# Minibinder design against a Microbacteriaceae ferritin-like fold protein

Target, a ferritin-like fold-containing protein from Microbacteriaceae: MASFFRRRQKRVDVPRLKPRRETAANATRVDLAELTPELVPYLGQAAYLQLVIFETLSKAVSSAPSAAAKEAVSHAAALSLARHHGLAAELTRKGVVPGEAMAPYVDRIDEFSR

Starting minibinder: MRRSSSSPEDEIAQIVEGLTEIFNFIMMILLKGVEGKEEVLEEVKRAAEDYPDVPEDVVIELAEKLLDSENPEEAFVRFLLRFL

Structure prediction before any mutation:
């Protein structure tokens, strides 16, 4: 019960994190371990989601019922924004404009919000 | 009057951190284009093994709320606030 909110640190980070490179349930990854044909799409997806999480948590701060809750939510939002910047920087190092890589996933979030 | 037991502030931070991680991976599943409520829930159950500190029923409830909502961001905020 008390462990309900306990989690492993490794699962959080991000600029380097989403163990996409060897784990994801993508069919192409099952075929070849050294093959990563979807790296740029994955980085775009992750970069946009971190921005969405930042925006979502930022909206929650005003409704949080205590200073401790506001601080915890604000801290989590700041981490997500930093992860977004790291992922966008990685896309830039690969010669990809981050906004272009994220664009497909903007539409998917809009579809959920209809 | 010092205590070393976990504080209410630590518990709140753990709640926010845990639920945000759950939101992150559910949304990653959805953004990959997995369609169909049952298929999403199957992926969520598989991924929940990576978060043993969060009960599976809480993870599944959040996934259902996100899938049934027209605004998953608002749904997550409302869900999170239930625990704070």
């Amino acid at each position: 019960m008390a462990s309900f909110f306990r989690r492993r640190q490794k699962r959080v980070d991000v600029p380097r994190l989403k163990p996409r490179r060897e784990t994801a349930a993508n069919a192409t990854r099952v075929d070849l371990a050294e093959l990563t044909p979807e790296l740029v799409p994955y980085l775009g997806q992750a970069a946009y989601l971190q921005l969405v999480i930042f925006e979502t948590l930022s909206k929650a701060v005003s409704s949080a019922p205590s200073a401790a809750a506001k601080e915890a939510v604000s801290h989590a939002a700041a981490l997500s924004l930093a992860r977004h910047h790291g992922l966008a920087a990685e896309l830039t190092r690969k010669g990809v404009v981050p906004g272009e890589a994220m664009a497909p996933y903007v539409d998917r979030i809009d579809e959920f919000s209809r | 009057m010092r205590r070393s037991s976990s504080s209410p502030e630590d518990e709140i931070a753990q709640i926010v951190e845990g639920l945000t991680e759950i939101f992150n991976f559910i949304m990653m599943i959805l953004l990959k284009g997995v369609e169909g409520k049952e298929e999403v829930l199957e992926e969520v159950k598989r991924a929940a093994e990576d978060y043993p500190d969060v009960p599976e029923d809480v993870v599944i409830e959040l996934a259902e709320k996100l899938l049934d909502s027209e605004n998953p961001e608002e749904a997550f905020v409302r869900f999170l606030l239930r625990f704070l």

All structures and outcomes here are computed by a structural model and remain unverified by measurement.

## Helix 1 and the loop after helix 2

Trial 1 applies p.Val16Ser + p.Leu31Tyr + p.Leu81Phe to the starting design. Binder Val16 rests on target Ala72 and Val73, Leu31 sits among target Gln45, Leu49, Arg108 and Ile109, and Leu81 meets target Ser63. The variant ranks far worse and is dropped. Ser16 loses the valine's packing, Tyr31 gives up target Leu49 and the backbone hydrogen bond to Arg108, and Phe81 moves to target Ala69 and Val73. Binder Ile12 also lifts away, so disturbed hydrophobic packing is a plausible cause, though no single mutation can be blamed.

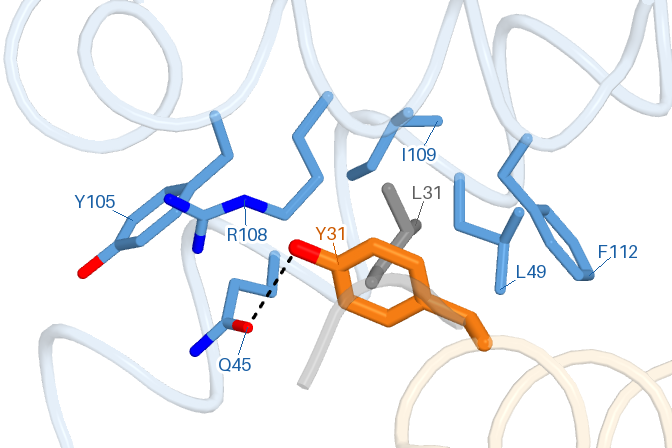
The p.Leu31Tyr site with target Gln45, Leu49, Arg108, Ile109 and Phe112, showing the old side chain in gray, the new one in orange and target residues in blue. Only one of the repeated predictions is pictured each time, with dashes for its possible hydrogen bonds; the discussion ignores those that don't recur across predictions.

Trial 2, p.Pro52Val + p.Asp53Asn, alters binder loop residues that have no lasting contact with the target. Predicted binding is essentially unchanged, and the starting design remains the best design so far. Val52 only grazes target Pro15, and Asn53 target Phe4 and Arg8, probably too lightly to matter.

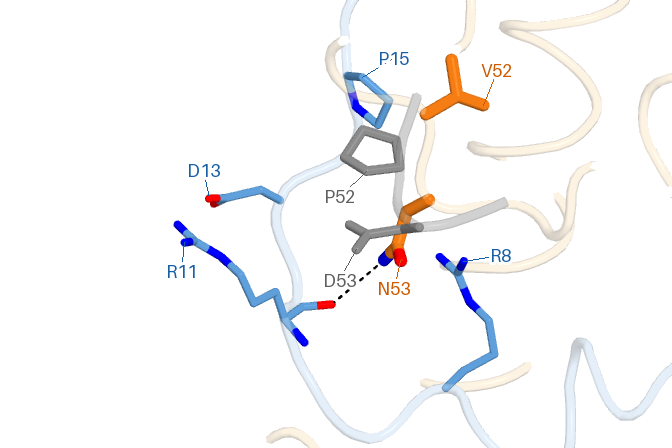
Mutations p.Pro52Val + p.Asp53Asn with target Arg8, Arg11, Asp13 and Pro15, the old binder laid onto the new pose.

Trial 3 is p.Leu31Lys + p.Glu49Asn + p.Asp53Ser. Of these binder residues, only Leu31 engages the target, at the patch around Leu49 and Ile109. Predicted binding is sharply reduced, and the mutations are discarded. The model cannot place the binder reliably, so the new contacts are unknown. A charge in that hydrophobic patch is a reasonable suspect, but the other mutations may contribute.

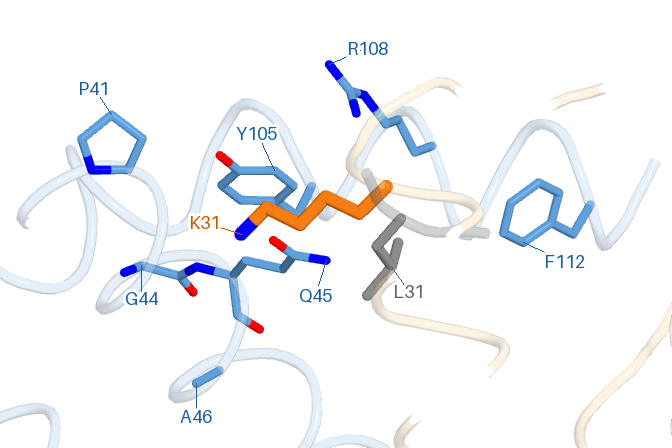
The p.Leu31Lys variant laid onto the earlier pose, with target Gln45, Tyr105, Arg108 and Phe112.

Trial 4 makes p.Pro52Ile + p.Asp53Gln + p.Pro55Tyr, all at binder loop positions clear of the target. This combination ranks worse and is not kept. Tyr55 lies against target Pro15 and hydrogen-bonds to its backbone, while Ile52 and Gln53 find no partner. The contacts do not explain the loss, although removing two prolines might loosen the loop.

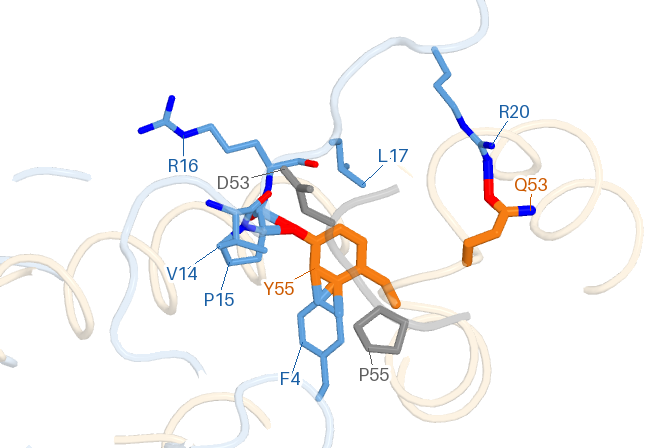
Mutations p.Asp53Gln + p.Pro55Tyr with target Phe4, Val14, Pro15 and Arg16, the old binder laid onto the new pose.

Trial 5 combines p.Gln14Asp + p.Met27Tyr + p.Asp53Phe. Binder Met27 lies against target Leu49 and Phe112, while Gln14 and Asp53 have no regular partners. The set is predicted to weaken binding greatly and is rejected. Tyr27 reaches target Leu49, Val52 and Ile109 but loses Phe112. Binder Asn24 also loses its hydrogen bond to target Gln50, and binder Met28 leaves target Tyr42, suggesting that the rigid ring displaces its neighbours on helix 1.

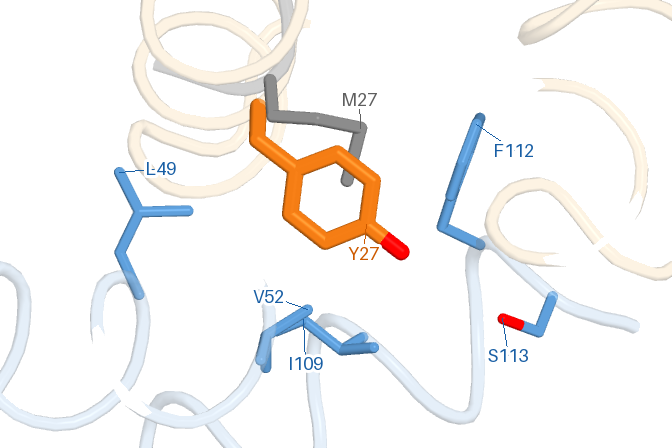
The p.Met27Tyr site with target Leu49, Val52, Ile109, Phe112 and Ser113.

In trial 6, p.Met27Phe + p.Glu70Trp replaces the same methionine and a binder loop glutamate that skims target Phe112, Ser113 and Arg114. The pair ranks far worse, leaving the starting design in place. Phe27 retains only target Leu49, and Trp70 hardly reaches the target. Both aromatic replacements lose the contact with target Phe112, so flexible methionine may fit here better, though neither is tested alone.

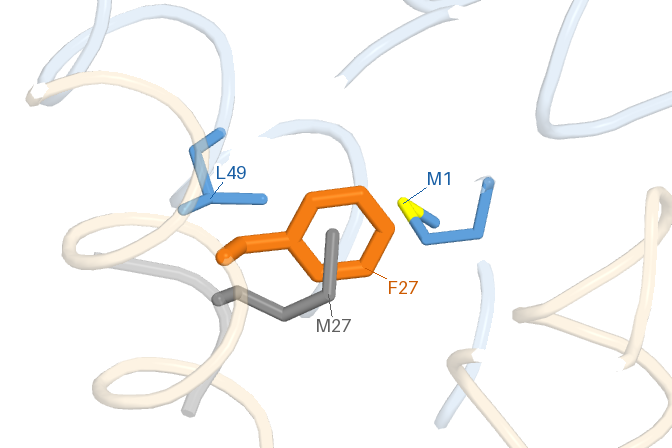
The p.Met27Phe site with target Met1 and Leu49, the old binder laid onto the new pose.

## The start of helix 4 and the face of helix 1

Trial 7 introduces p.Glu17Gln + p.Glu21Asp + p.Glu73Arg. Binder Glu17 has no steady partner, and Glu21 just reaches target Arg83. Binder Glu73 lies on target Val52 and Thr56, close to the like charge of target Glu55. Predicted binding is improved, and this becomes the best design so far. Arg73 forms salt bridges with target Glu55 and Asp110 and hydrogen-bonds to Ser113. Asp21 forms a salt bridge with target Arg83, while Gln17 makes only glancing contacts. Better charge pairing probably outweighs the packing lost at binder Ile12, but the credit cannot be divided among the mutations.

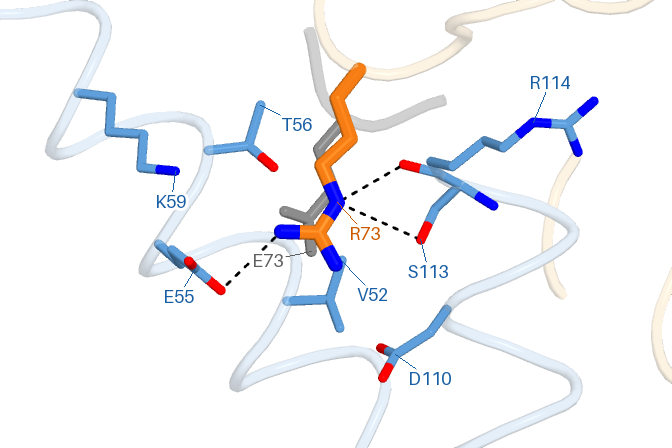
The p.Glu73Arg site with target Val52, Glu55, Thr56, Asp110, Ser113 and Arg114.

Trial 8 adds p.Phe25Leu + p.Pro72Lys to that design. Binder Phe25 touches target Phe4, and Pro72 sits against target Ser113 and Arg114. The pair is predicted to strengthen binding and is carried forward into the new best design so far. Leu25 has no sustained target contact, while Lys72 leans on target Phe112 and makes a backbone-to-backbone hydrogen bond with it. Binder Ile12 regains target Ala68. Proline lacks a backbone NH, so replacing it may enable the new bond, although Leu25 could also contribute.

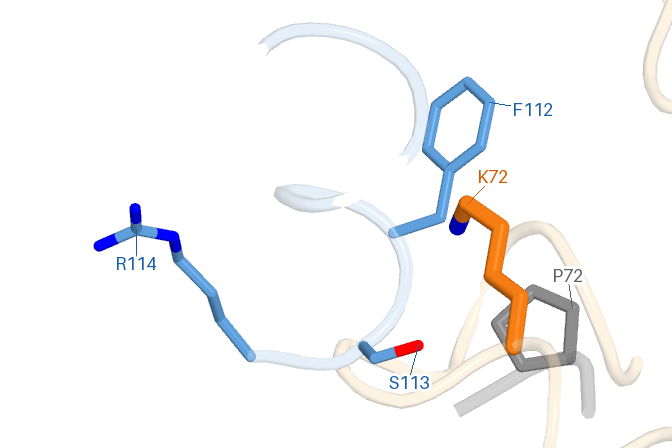
The p.Pro72Lys site with target Phe112, Ser113 and Arg114.

Trial 9 is p.Asn24Arg + p.Phe76Ala + p.Leu81Lys. Binder Asn24 hydrogen-bonds to target Gln50 and touches Ile53, Phe76 covers target Leu57, and Leu81 meets target Ser63. The result ranks far worse and is set aside. No dependable binding arrangement emerges. Removing a large hydrophobic side chain while adding two charges at contact positions plausibly undermines the interface.

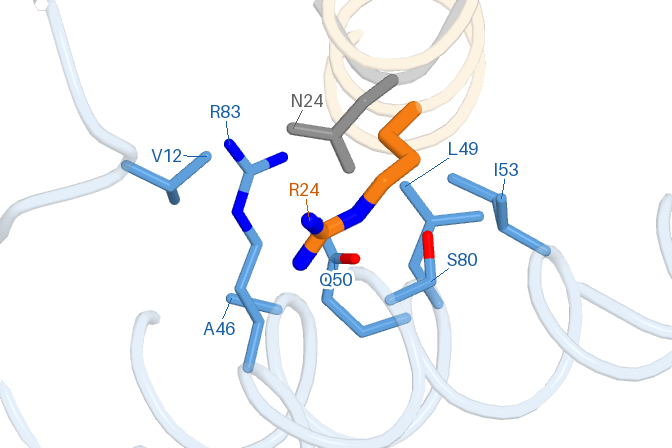
The p.Asn24Arg variant laid onto the earlier pose, with target Ala46, Leu49, Gln50, Ile53 and Arg83.

Trial 10 makes p.Met28Leu + p.Asn71Ile + p.Arg73Asp. Binder Met28 nestles among target Tyr42, Gln45, Ala46 and Leu49. Binder Asn71 and Arg73 both hydrogen-bond to target Ser113, and Arg73 pairs with target Glu55. Predicted binding is greatly reduced, so none is retained. The placement is too uncertain to show contacts. Asp73 would restore the repulsion with target Glu55, but the starting design docks with an acid there, so branched Leu28 or nonpolar Ile71 may add to the damage.

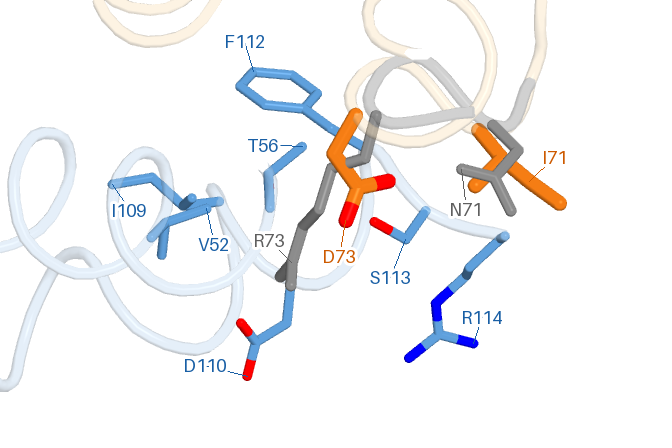
The p.Asn71Ile + p.Arg73Asp variant laid onto the earlier pose, with target Val52, Thr56, Asp110, Ser113 and Arg114.

## The binder's C-terminus and the site around target Phe112

In trial 11, the mutations are p.Arg2Lys + p.Tyr51Phe + p.Leu84Glu. Binder Arg2 and Tyr51 have no stable target contacts, while the terminal Leu84 rests on target Pro65 and Ala69. The design ranks worse and is not adopted. Lys2 stays free, Phe51 picks up target Phe4, and Glu84 keeps Pro65 but loses Ala69. Binder Ile12 also leaves target Ala68, suggesting that a carboxylate suits this nonpolar end of the site poorly.

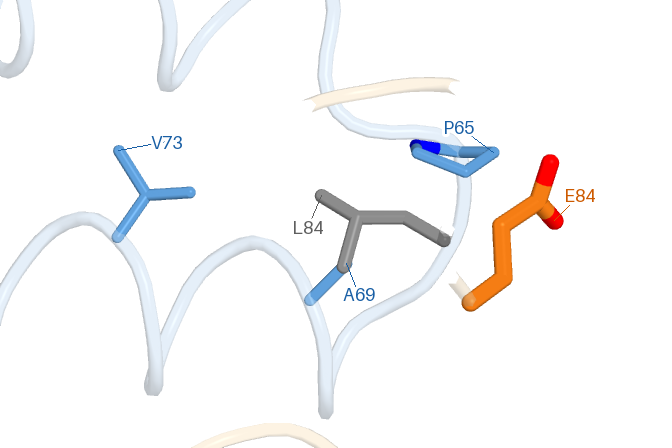
The p.Leu84Glu site with target Pro65, Ala69 and Val73.

Trial 12 brings p.Leu31Lys + p.Asp53Ala + p.Glu70Lys. Binder Leu31 now contacts target Gln45, Ile109 and Phe112, with a backbone hydrogen bond to Arg108. Binder Asp53 brushes target Arg6 to Arg8, and Glu70 brushes target Glu111 to Arg114. These mutations are predicted to weaken binding and are left behind. Lys31 keeps the backbone bond and adds a hydrogen bond to target Gln45, but loses Ile109. Ala53 and Lys70 remain marginal, and binder Asn71 and Lys72 lose their bonds to target Ser113 and Phe112, respectively, though Asn71 gains one to Arg114. Lysine can therefore be accommodated at position 31, but probably fills the hydrophobic patch less well.

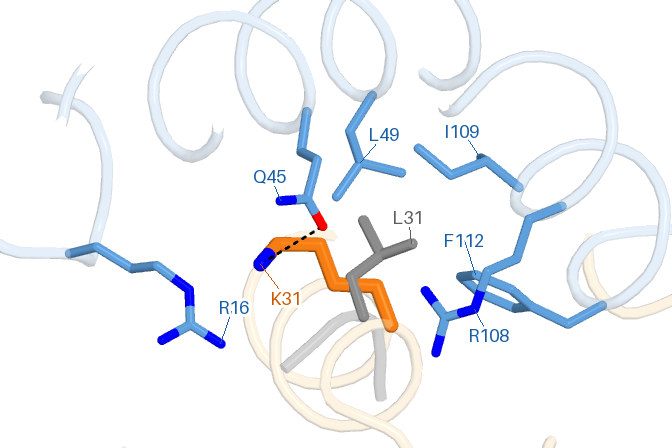
The p.Leu31Lys site with target Gln45, Leu49, Arg108, Ile109 and Phe112.

Trial 13 is p.Glu11Ile + p.Pro52Phe + p.Lys72Glu. Binder Glu11 is clear of the target, Pro52 now touches target Arg8, and Lys72 holds target Phe112 through packing and a backbone bond. The variant ranks far worse and is discarded. The model finds no convincing placement. Glutamate could make the same backbone bond, so its charge, near acidic target Asp110 and Glu111, or the other mutations may be responsible.

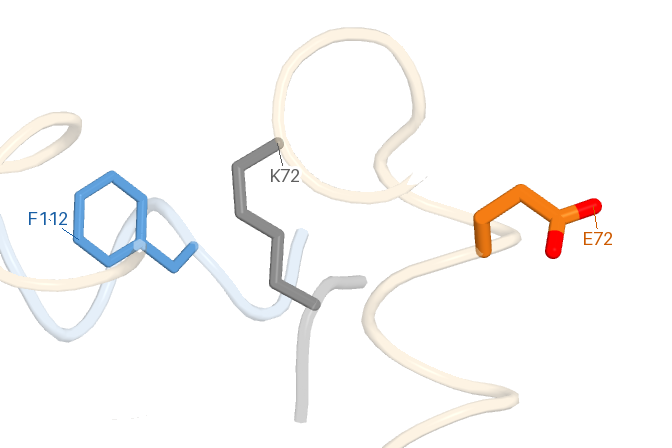
The p.Lys72Glu variant laid onto the earlier pose, with target Phe112.

## The patch around target Ile53 and Leu57

Trial 14 applies p.Thr20Ser + p.Phe76Trp + p.Leu80Met. Binder Phe76 covers target Leu57, which binder Thr20 and Leu80 only graze. Predicted binding is about the same, and the best design so far stands. Trp76 spreads over target Ile53, Thr56 and Leu57, Met80 settles against Leu57, and Ser20 remains peripheral. The patch seems to have room for a larger ring, without an evident benefit.

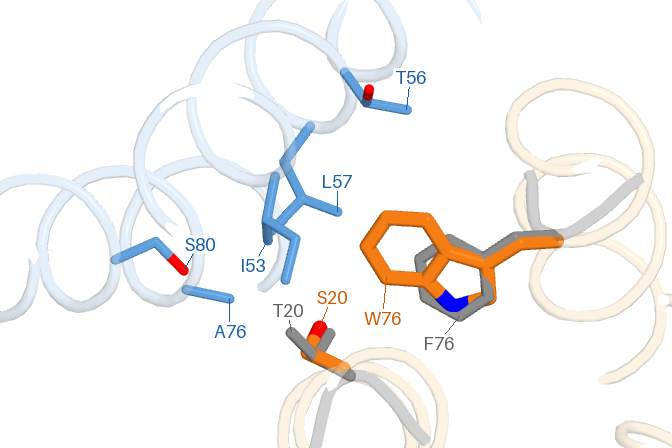
Mutations p.Thr20Ser + p.Phe76Trp with target Ile53, Thr56, Leu57, Ala76 and Ser80.

Trial 15, p.Ala13Phe + p.Asn24Trp, replaces a binder alanine that skims target Ala72 and the asparagine that bonds to target Gln50 and touches Ile53. It ranks about level with the best design so far and is not carried forward. Phe13 reaches target Glu71, Ala72 and His75. Trp24 covers target Ala46, Leu49, Gln50 and Ile53 without the hydrogen bond, so added packing may offset the lost polar contact.

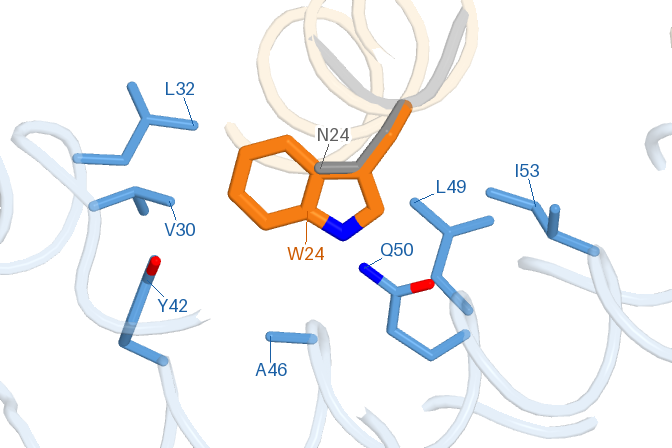
The p.Asn24Trp site with target Ala46, Leu49, Gln50 and Ile53, the old binder laid onto the new pose.

## The rim and the binder's N-terminus

Trial 16 makes p.Arg2Asn + p.Gln14Ala + p.Glu70Asp. Binder Arg2 is free, Gln14 now lies against target Arg7, and Glu70 skims target Glu111 to Arg114. The ranking is effectively unchanged, and the mutations are not kept. Asn2 stays free, Ala14 loses target Arg7, and Asp70 behaves like the glutamate. Binder Asn71 loses its hydrogen bond to the backbone of target Ser113, suggesting that this bond is dispensable.

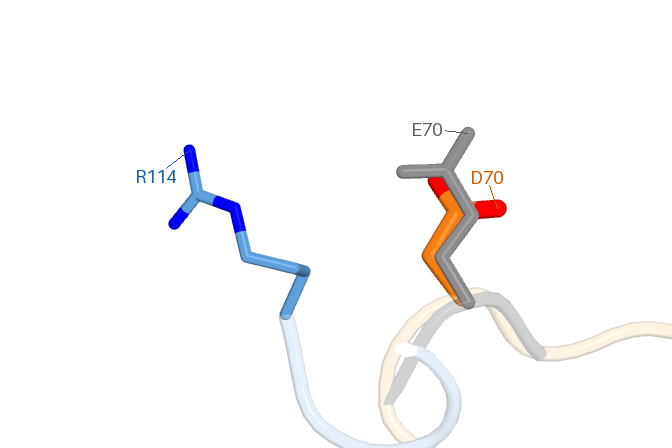
The p.Glu70Asp site with target Arg114.

Trial 17 is p.Met1Ser + p.Arg3Pro + p.Gln14Ala. Of these binder residues only Gln14 meets the target, at Arg7. Predicted binding is again about unchanged, and the best design so far is retained. None of the new residues holds a contact, though binder Phe83 gains one with target Ala2. As in trial 16, the contact with target Arg7 appears to count for little.

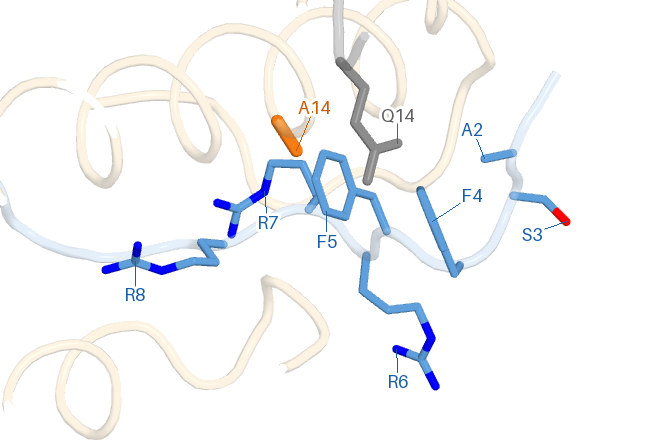
The p.Gln14Ala site with target Ala2 through Arg8.

## The whole interface

The overall best is the design from trial 8, carrying p.Glu17Gln + p.Glu21Asp + p.Phe25Leu + p.Pro72Lys + p.Glu73Arg. It ranks far better than the starting design, and its interface is predicted with confidence.

Final sequence: MRRSSSSPEDEIAQIVQGLTDIFNLIMMILLKGVEGKEEVLEEVKRAAEDYPDVPEDVVIELAEKLLDSENKREAFVRFLLRFL

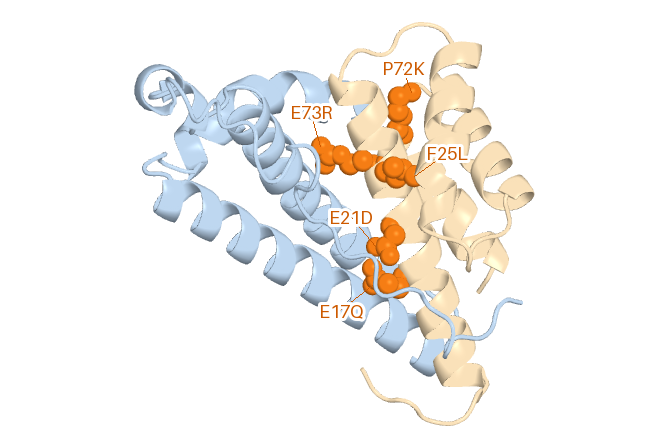
The whole final complex, with the target in pale blue, the binder in pale orange and side chains that differ from the start as orange spheres.

The predictions favor a hydrophobic binder face with matched charges beside it, although every trial changes several residues and single-position preferences remain inferences. On binder helix 1, they favor aliphatic Ile12 and Val16 against target Ala68, Ala69, Ala72 and Val73, and Phe23 against target Ile53. Flexible Met27 and Met28, with Leu31, suit the target surface formed by Tyr42, Leu49, Ile109 and Phe112. Binder position 24 accepts either a hydrogen bond to target Gln50 or broad aromatic packing. Toward the binder's C-terminus, the predictions favor an aromatic at 76 over target Leu57, Val77 on target Ala60, and leucines at 81 and 84 near target Ser63 and Pro65.

The favored polar features are binder Arg73 facing target Glu55, Asp21 facing target Arg83, and Lys72 with its backbone bonded to target Phe112. The predictions argue against aromatics at binder position 27, tyrosine or lysine at 31, acids at 72, 73 or 84, replacing Leu81 with phenylalanine or lysine, and shrinking Val16 or Phe76. Extra contacts with the target's N-terminal stretch bring no predicted gain.